Scientist: The target is a cupin domain-containing protein from Actinomycetes: MTHHVIRRAADATFAVPPQLPYGSTGFTRRTVVDEEDGSVHTGFGVCELTPDGAIGAHVHSYEESFHLLAGTVILDTPEGSYLLEEGDYGLLPTGVPHAWRGAGDTAARWADMLAPV

The starting binder is a nanobody: QVQLQESGGGTVQPGGSLKLSCSAAPEIADRIYRMGWFRQAPGQEREFVAGILWSDGSTYYADSVKGRFTISRDNAMNAVYLQMNSVKAEDTAVYYCAADVLLPGSSLRLVERYWGQGTQVTVSS

Here is the predicted structure of the unmutated complex.
């Protein structure tokens, strides 16, 4: 039986992901929806990065869309490094190397959407 | 071409104090987003120490130096300082100044990271 999944924000917890790119610090993530919830094609999560934190350079086999919910962060790509602010969004196609660096004086928070998982 | 110039490194005894300085070249000074300090001990990776946002002067620190080090800036001189107090042997490292600078002419707010050449700090009795 297929059924929908609803999560309350008050029940959410952020944790250090079990596997991180080399050089990552100050990063936590809450998985909102993934294959553990029965999702076949997509994943969805919320990331948080401290001002002095970093997510090390990496690539992945899926596309990643993102949307900044709070704070500022720098996204490093082969074509340049972008200072992102609340409300900014974008797409990282499959195979694009990228890294994230904290940029503000408070933690940055953004949603990411992944496909396919 | 040197865009950041550090000074103030040297030898200091445990528990002592030292002040590092870094000045930004005029070519980047009006586009600084933030400046800060990193350090690298022999055999270790470069690690963040302290940073300061240029817009409002907000500061932030690595846990290992919090309460002992203070970062500050001088807007007129386009400079940042790192006041190192209560130094420990583990503070021995090359200290690098860094700046994140907005590139002109881009609506996408491109940023470039500049590094200084480094200044040695040695804590020894």

Where do they meet?

Colleague: Mainly along the target strand from Ser81 to Glu85, and around target residues Arg101 to Asp105. Numbering is sequential along each chain, not by an antibody scheme. Every structure and binding effect here is computed, not measured. Each round edits the parent, the best binder so far.

Scientist: Characterise the effect of Tyr33Asn, Leu53Phe, Arg109Ser and Leu110Phe.

Colleague: Tyr33 touches target Thr72, Leu83 and Ala103; Leu53, target Gly104 and Asp105; Arg109, target Leu83 and Glu85; and Leu110, target Gly80 and Tyr82. Predicted binding suffers greatly. No reliable pose emerges, and no single edit can be blamed.

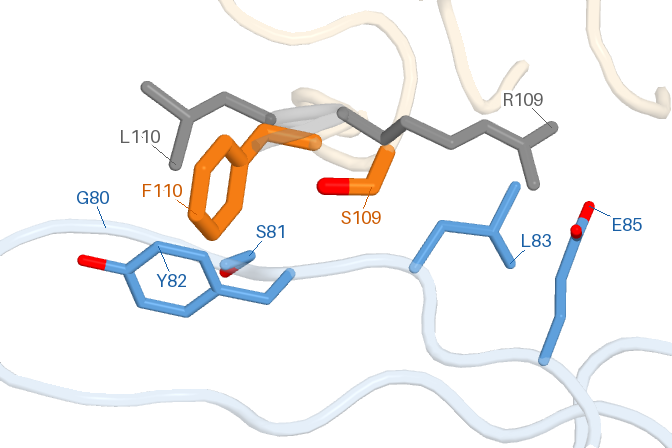
Arg109Ser and Leu110Phe overlaid on the parent's pose near target Tyr82, Leu83 and Glu85, with old side chains gray, new ones orange and target residues blue. Only one of the repeated predictions is pictured each time, with dashes for its possible hydrogen bonds; the discussion ignores those that don't recur across predictions.

Scientist: Does Tyr33Phe alone make it stick better?

Colleague: Tyr33 hydrogen-bonds to target Thr72 and rests against Leu83 and Ala103. No, predicted binding is far worse, with no dependable pose. Only the hydroxyl is removed, so its hydrogen bonding probably matters.

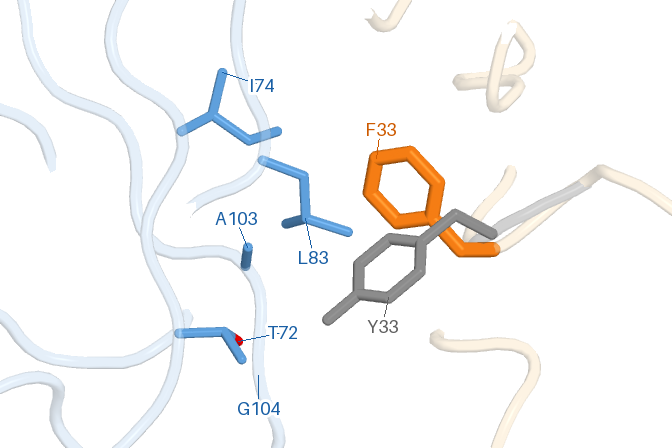
Tyr33Phe beside target Thr72, Leu83 and Ala103.

Scientist: What happens to affinity with Arg34Ser and Leu110Arg?

Colleague: Arg34 contacts target Gly102 and Ala103, close to the like-charged Arg101; Leu110 lies against target Gly80 and Tyr82. Predicted affinity rises, making this the parent. Ser34 has no steady contact, while Arg110 keeps target Tyr82 and hydrogen-bonds to the Glu79 backbone. Reduced repulsion, the new bond or both may help.

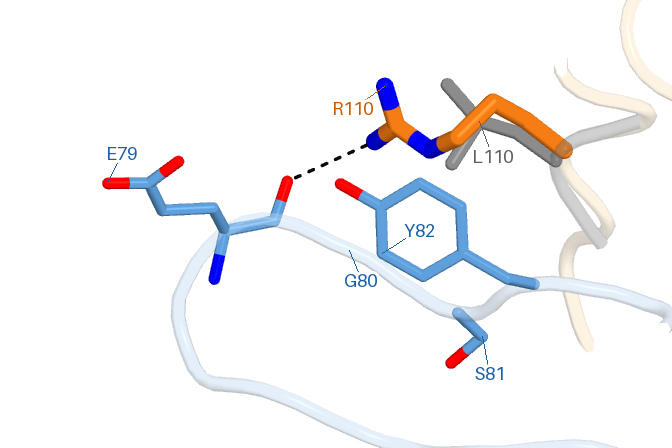
Leu110Arg beside target Glu79 and Tyr82.

Scientist: How do Ser55Asp, Asp100Ile, Leu108Glu and Arg113Gln affect binding?

Colleague: Ser55 has no stable contact. Asp100 touches target Ile74 and forms a salt bridge with Arg101; Leu108 meets target Tyr82, and Arg113 target Arg101. Computed binding suffers badly, and the pose is uncertain. Losing the bridge or putting a charge against an aromatic ring could contribute.

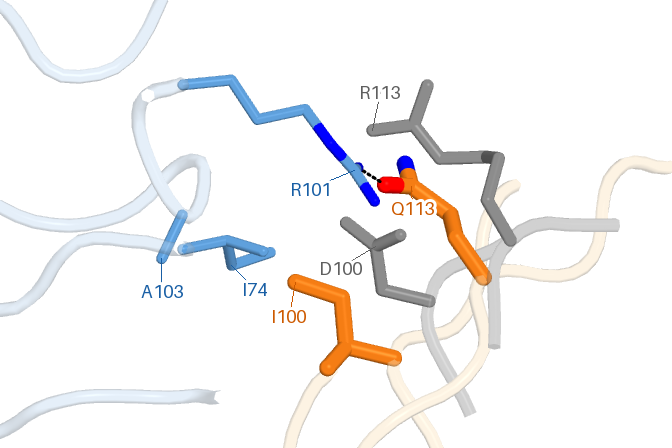
Asp100Ile and Arg113Gln beside target Ile74 and Arg101.

Scientist: Do Asp100Gly and Leu108Tyr tighten binding?

Colleague: Asp100 holds target Ile74 and Arg101, and Leu108 target Tyr82. No, modelled binding is much worse, without a trustworthy pose. Glycine gives up the bridge and may loosen the CDR3 loop, though the bulkier tyrosine could also interfere.

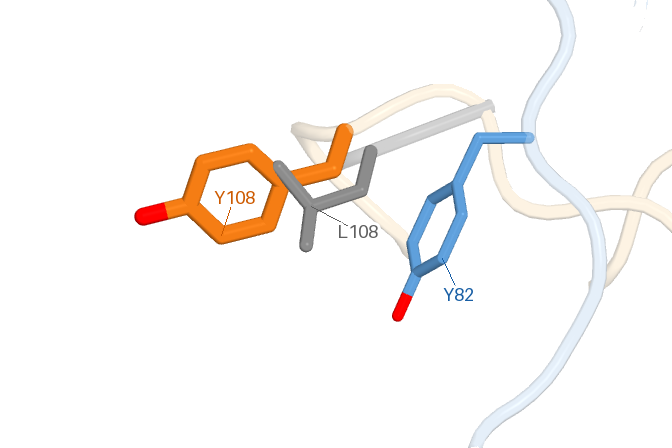
Leu108Tyr beside target Tyr82.

Scientist: What does Leu102Phe do to affinity?

Colleague: Leu102 only grazes target Leu83. Predicted affinity rises, and the edit is carried forward. Phe102 sits against that leucine, its larger ring probably filling a hydrophobic gap.

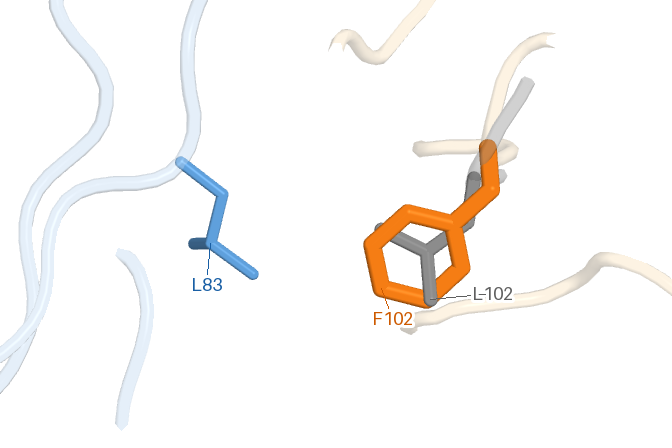
Leu102Phe beside target Leu83.

Scientist: Describe the effect of Tyr33Ser, Ser58Tyr, Leu108Met and Arg109Gln.

Colleague: Tyr33 now touches target Leu83 and bonds to the Ala103 backbone. Ser58 bonds to target Asp105, Leu108 meets target Tyr82, and Arg109 holds target Leu83 and Glu85. Predicted binding suffers severely. With no clear pose, the lost ring at 33 and charge at 109 are only suspects.

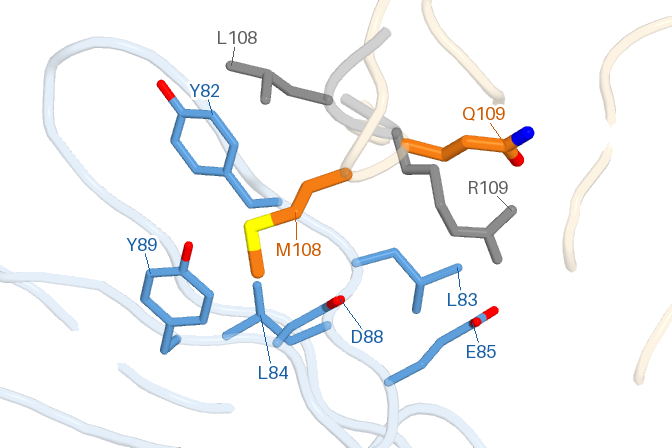
Arg109Gln and Leu108Met overlaid on the parent's pose near target Tyr82, Leu83 and Glu85.

Scientist: Does Arg113Asp make it stick better?

Colleague: Arg113 lies against target Arg101, positive beside positive. No, computed binding is far worse. Asp113 hardly reaches that arginine. Perhaps the binder's Asp100, already paired with it, repels a second acid.

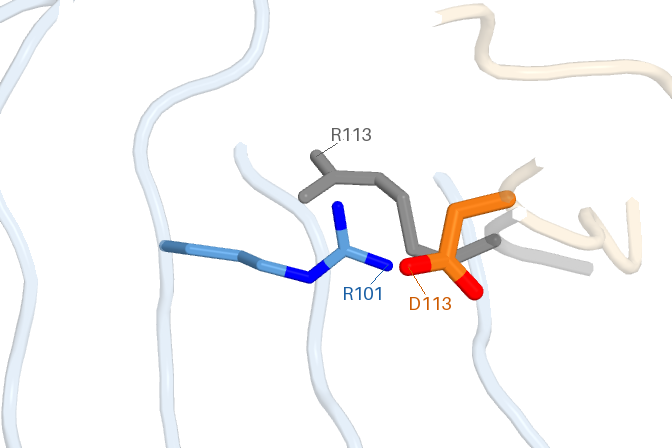
Arg113Asp beside target Arg101.

Scientist: What happens to affinity with Leu53Ser, Ser58His, Tyr60Leu and Arg110Lys?

Colleague: Leu53 touches target Gly104; Ser58, target Asp105; Tyr60, both of those and target Pro51; and Arg110, target Glu79 and Tyr82. Predicted affinity falls sharply. His58 and Lys110 keep their predecessors' contacts, but Ser53 loses touch and Leu60 meets only target Pro51 and Asp52. Poorer cover of the target's Gly104 loop may be responsible.

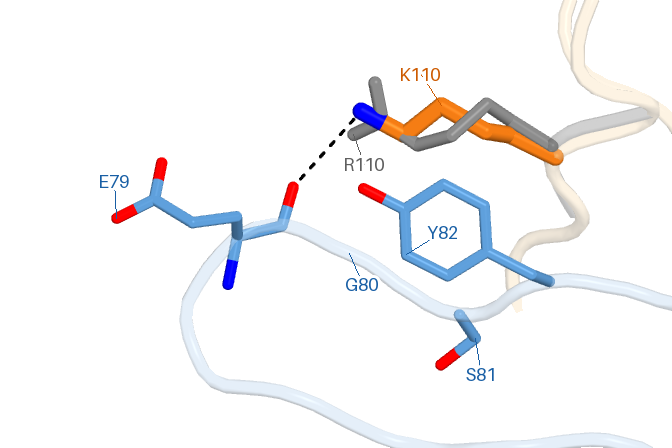
Arg110Lys beside target Glu79 and Tyr82.

Scientist: Characterise Arg109Phe with Val111Gln.

Colleague: Arg109 and Val111 pair backbone to backbone with target Leu83 and Ser81, and also contact target Glu85 and Ile74, respectively. Modelled binding suffers greatly, leaving no convincing pose. Removing a salt bridge and making a hydrophobic contact polar may unsettle that pairing.

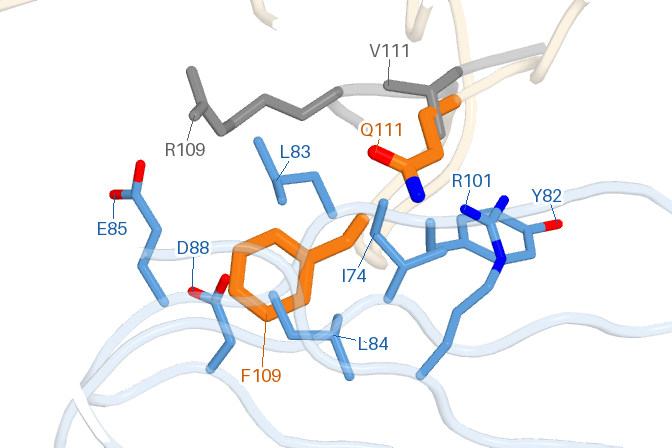
Arg109Phe and Val111Gln overlaid on the parent's pose near target Ile74, Leu83 and Glu85.

Scientist: Does Ser107Arg improve binding?

Colleague: Ser107 has no lasting target contact. No, predicted binding stays roughly where it was, and the parent stands. Arg107 finds no partner either, which probably explains it.

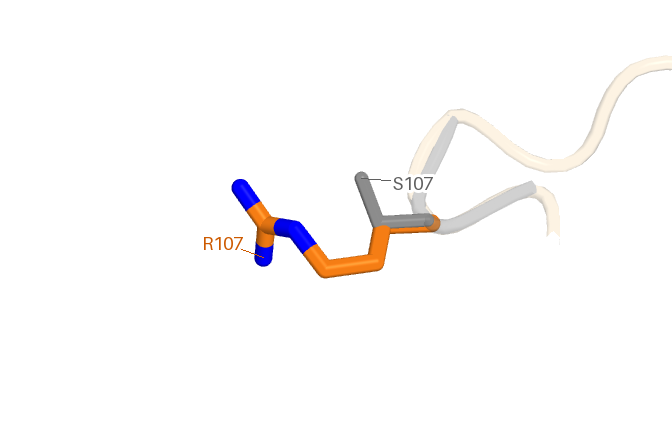
Ser107Arg, with no target residue close enough to show.

Scientist: What does Ala29Val do to affinity?

Colleague: Ala29, in CDR1, makes no steady contact. Expected affinity is about level, so the edit is not kept. Val29 likewise stays off the target.

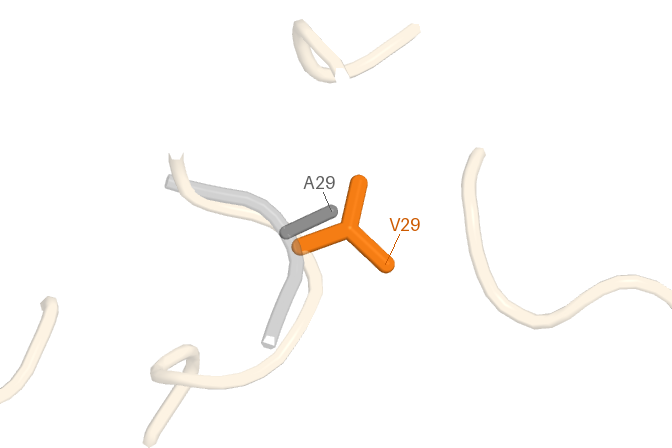
Ala29Val, with no target residue close enough to show.

Scientist: How do Tyr33Arg, Leu108Glu, Glu112Ile and Arg113Gln affect binding?

Colleague: Tyr33 touches target Leu83 and Ala103, Leu108 target Tyr82, and Arg113 target Arg101; Glu112 has no regular partner. Predicted binding suffers heavily, with the pose unresolved. Charges at 33 and 108 plausibly suit those largely nonpolar contacts poorly.

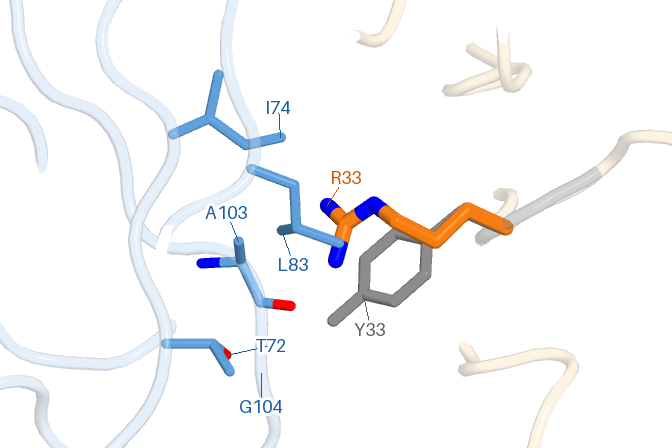
Tyr33Arg overlaid on the parent's pose near target Thr72, Leu83 and Ala103.

Scientist: Do Ser58Arg, Asp100Ile, Ser106Thr and Arg113Asp make it stick better?

Colleague: Ser58 bonds to target Asp105, Asp100 holds target Ile74 and Arg101, Arg113 abuts that same arginine, and Ser106 has no steady contact. Yes, predicted binding improves, giving a new parent. Arg58 forms a salt bridge with target Asp105, and Asp113 with target Arg101. Ile100 rests on target Ile74, while Thr106 stays free. Arg113Asp alone is unfavourable, so removing Asp100 may let Asp113 take over the bridge, although no edit can be credited separately.

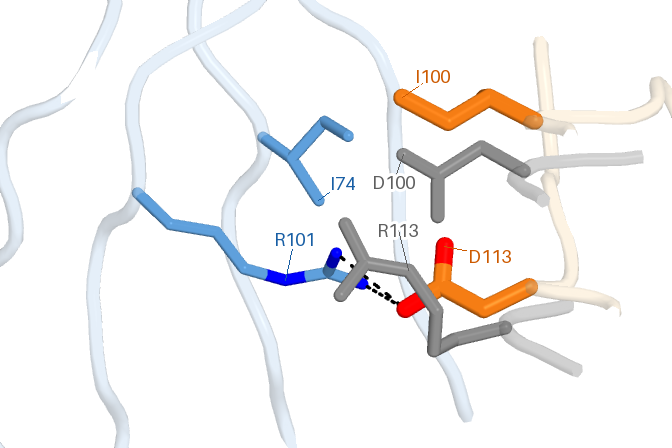
Asp100Ile and Arg113Asp beside target Ile74 and Arg101.

Scientist: What happens to affinity with Ala29Val, Ser34Arg, Arg58Ser and Asp113Glu?

Colleague: Ala29 and Ser34 lack stable contacts; Arg58 and Asp113 bridge to target Asp105 and Arg101. Computed affinity falls. Glu113 keeps its bridge, Val29 stays free and Arg34 just brushes target Ala103. Ser58 hydrogen-bonds to target Asp105 without the charge pairing. That loss, or restoring a positive charge at 34, may explain the drop.

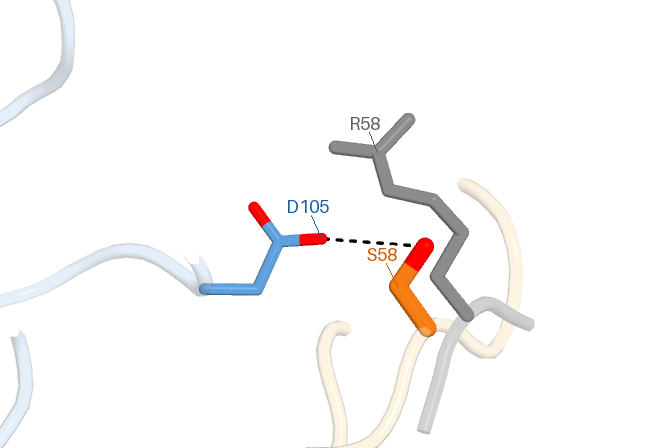
Arg58Ser beside target Asp105.

Scientist: Characterise the effect of Leu53Lys and Phe102Tyr.

Colleague: Leu53 now only skims target Gly104 and Asp105, and Phe102 leans on target Leu83. Predicted binding suffers. Yet Lys53 gains a salt bridge to target Asp105 and Tyr102 keeps its contact. Binder Val111 loses target Leu83, but the contacts do not clearly explain the result.

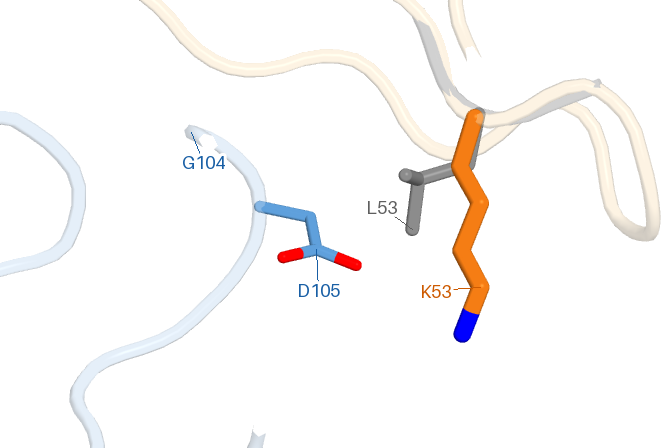
Leu53Lys beside target Gly104 and Asp105.

Scientist: Which design comes out best?

Colleague: The one carrying Arg34Ser, Ser58Arg, Asp100Ile, Leu102Phe, Ser106Thr, Leu110Arg and Arg113Asp: QVQLQESGGGTVQPGGSLKLSCSAAPEIADRIYSMGWFRQAPGQEREFVAGILWSDGRTYYADSVKGRFTISRDNAMNAVYLQMNSVKAEDTAVYYCAAIVFLPGTSLRRVEDYWGQGTQVTVSS

It is predicted to bind far better than the start, with moderate confidence in its interface.

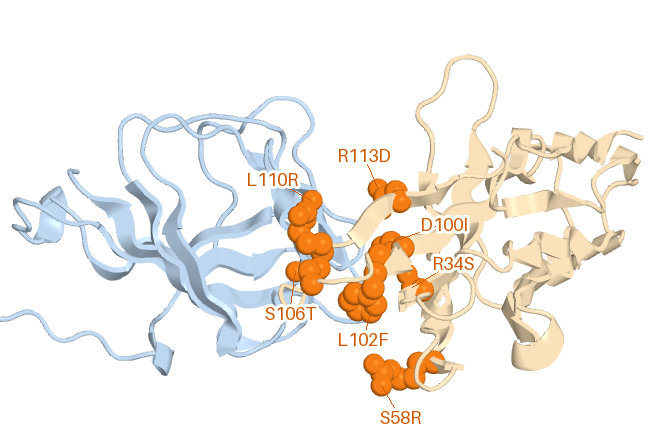
The whole final complex, target pale blue and binder pale orange, with side chains that differ from the start as orange spheres.

Scientist: What does this target want from a binder?

Colleague: The predictions favor a CDR3 whose Arg109 and Val111 pair with the backbone of target Leu83 and Ser81. Around that, they favor hydrophobic side chains: Ile100 and Val111 on target Ile74, Phe102 and Tyr33 on target Leu83, and Leu108 on target Tyr82. Arg110 also covers that tyrosine and bonds to the target's Glu79 backbone. Opposite charges complete the interface, with Arg58 facing target Asp105, Arg109 target Glu85, and Asp113 target Arg101.

They argue against removing the Tyr33 hydroxyl or placing aspartates at both binder positions 100 and 113. Less certainly, because those edits come in groups, they discourage arginine at 34, an acid at 108, losing the charge at 109 and a polar side chain at 111.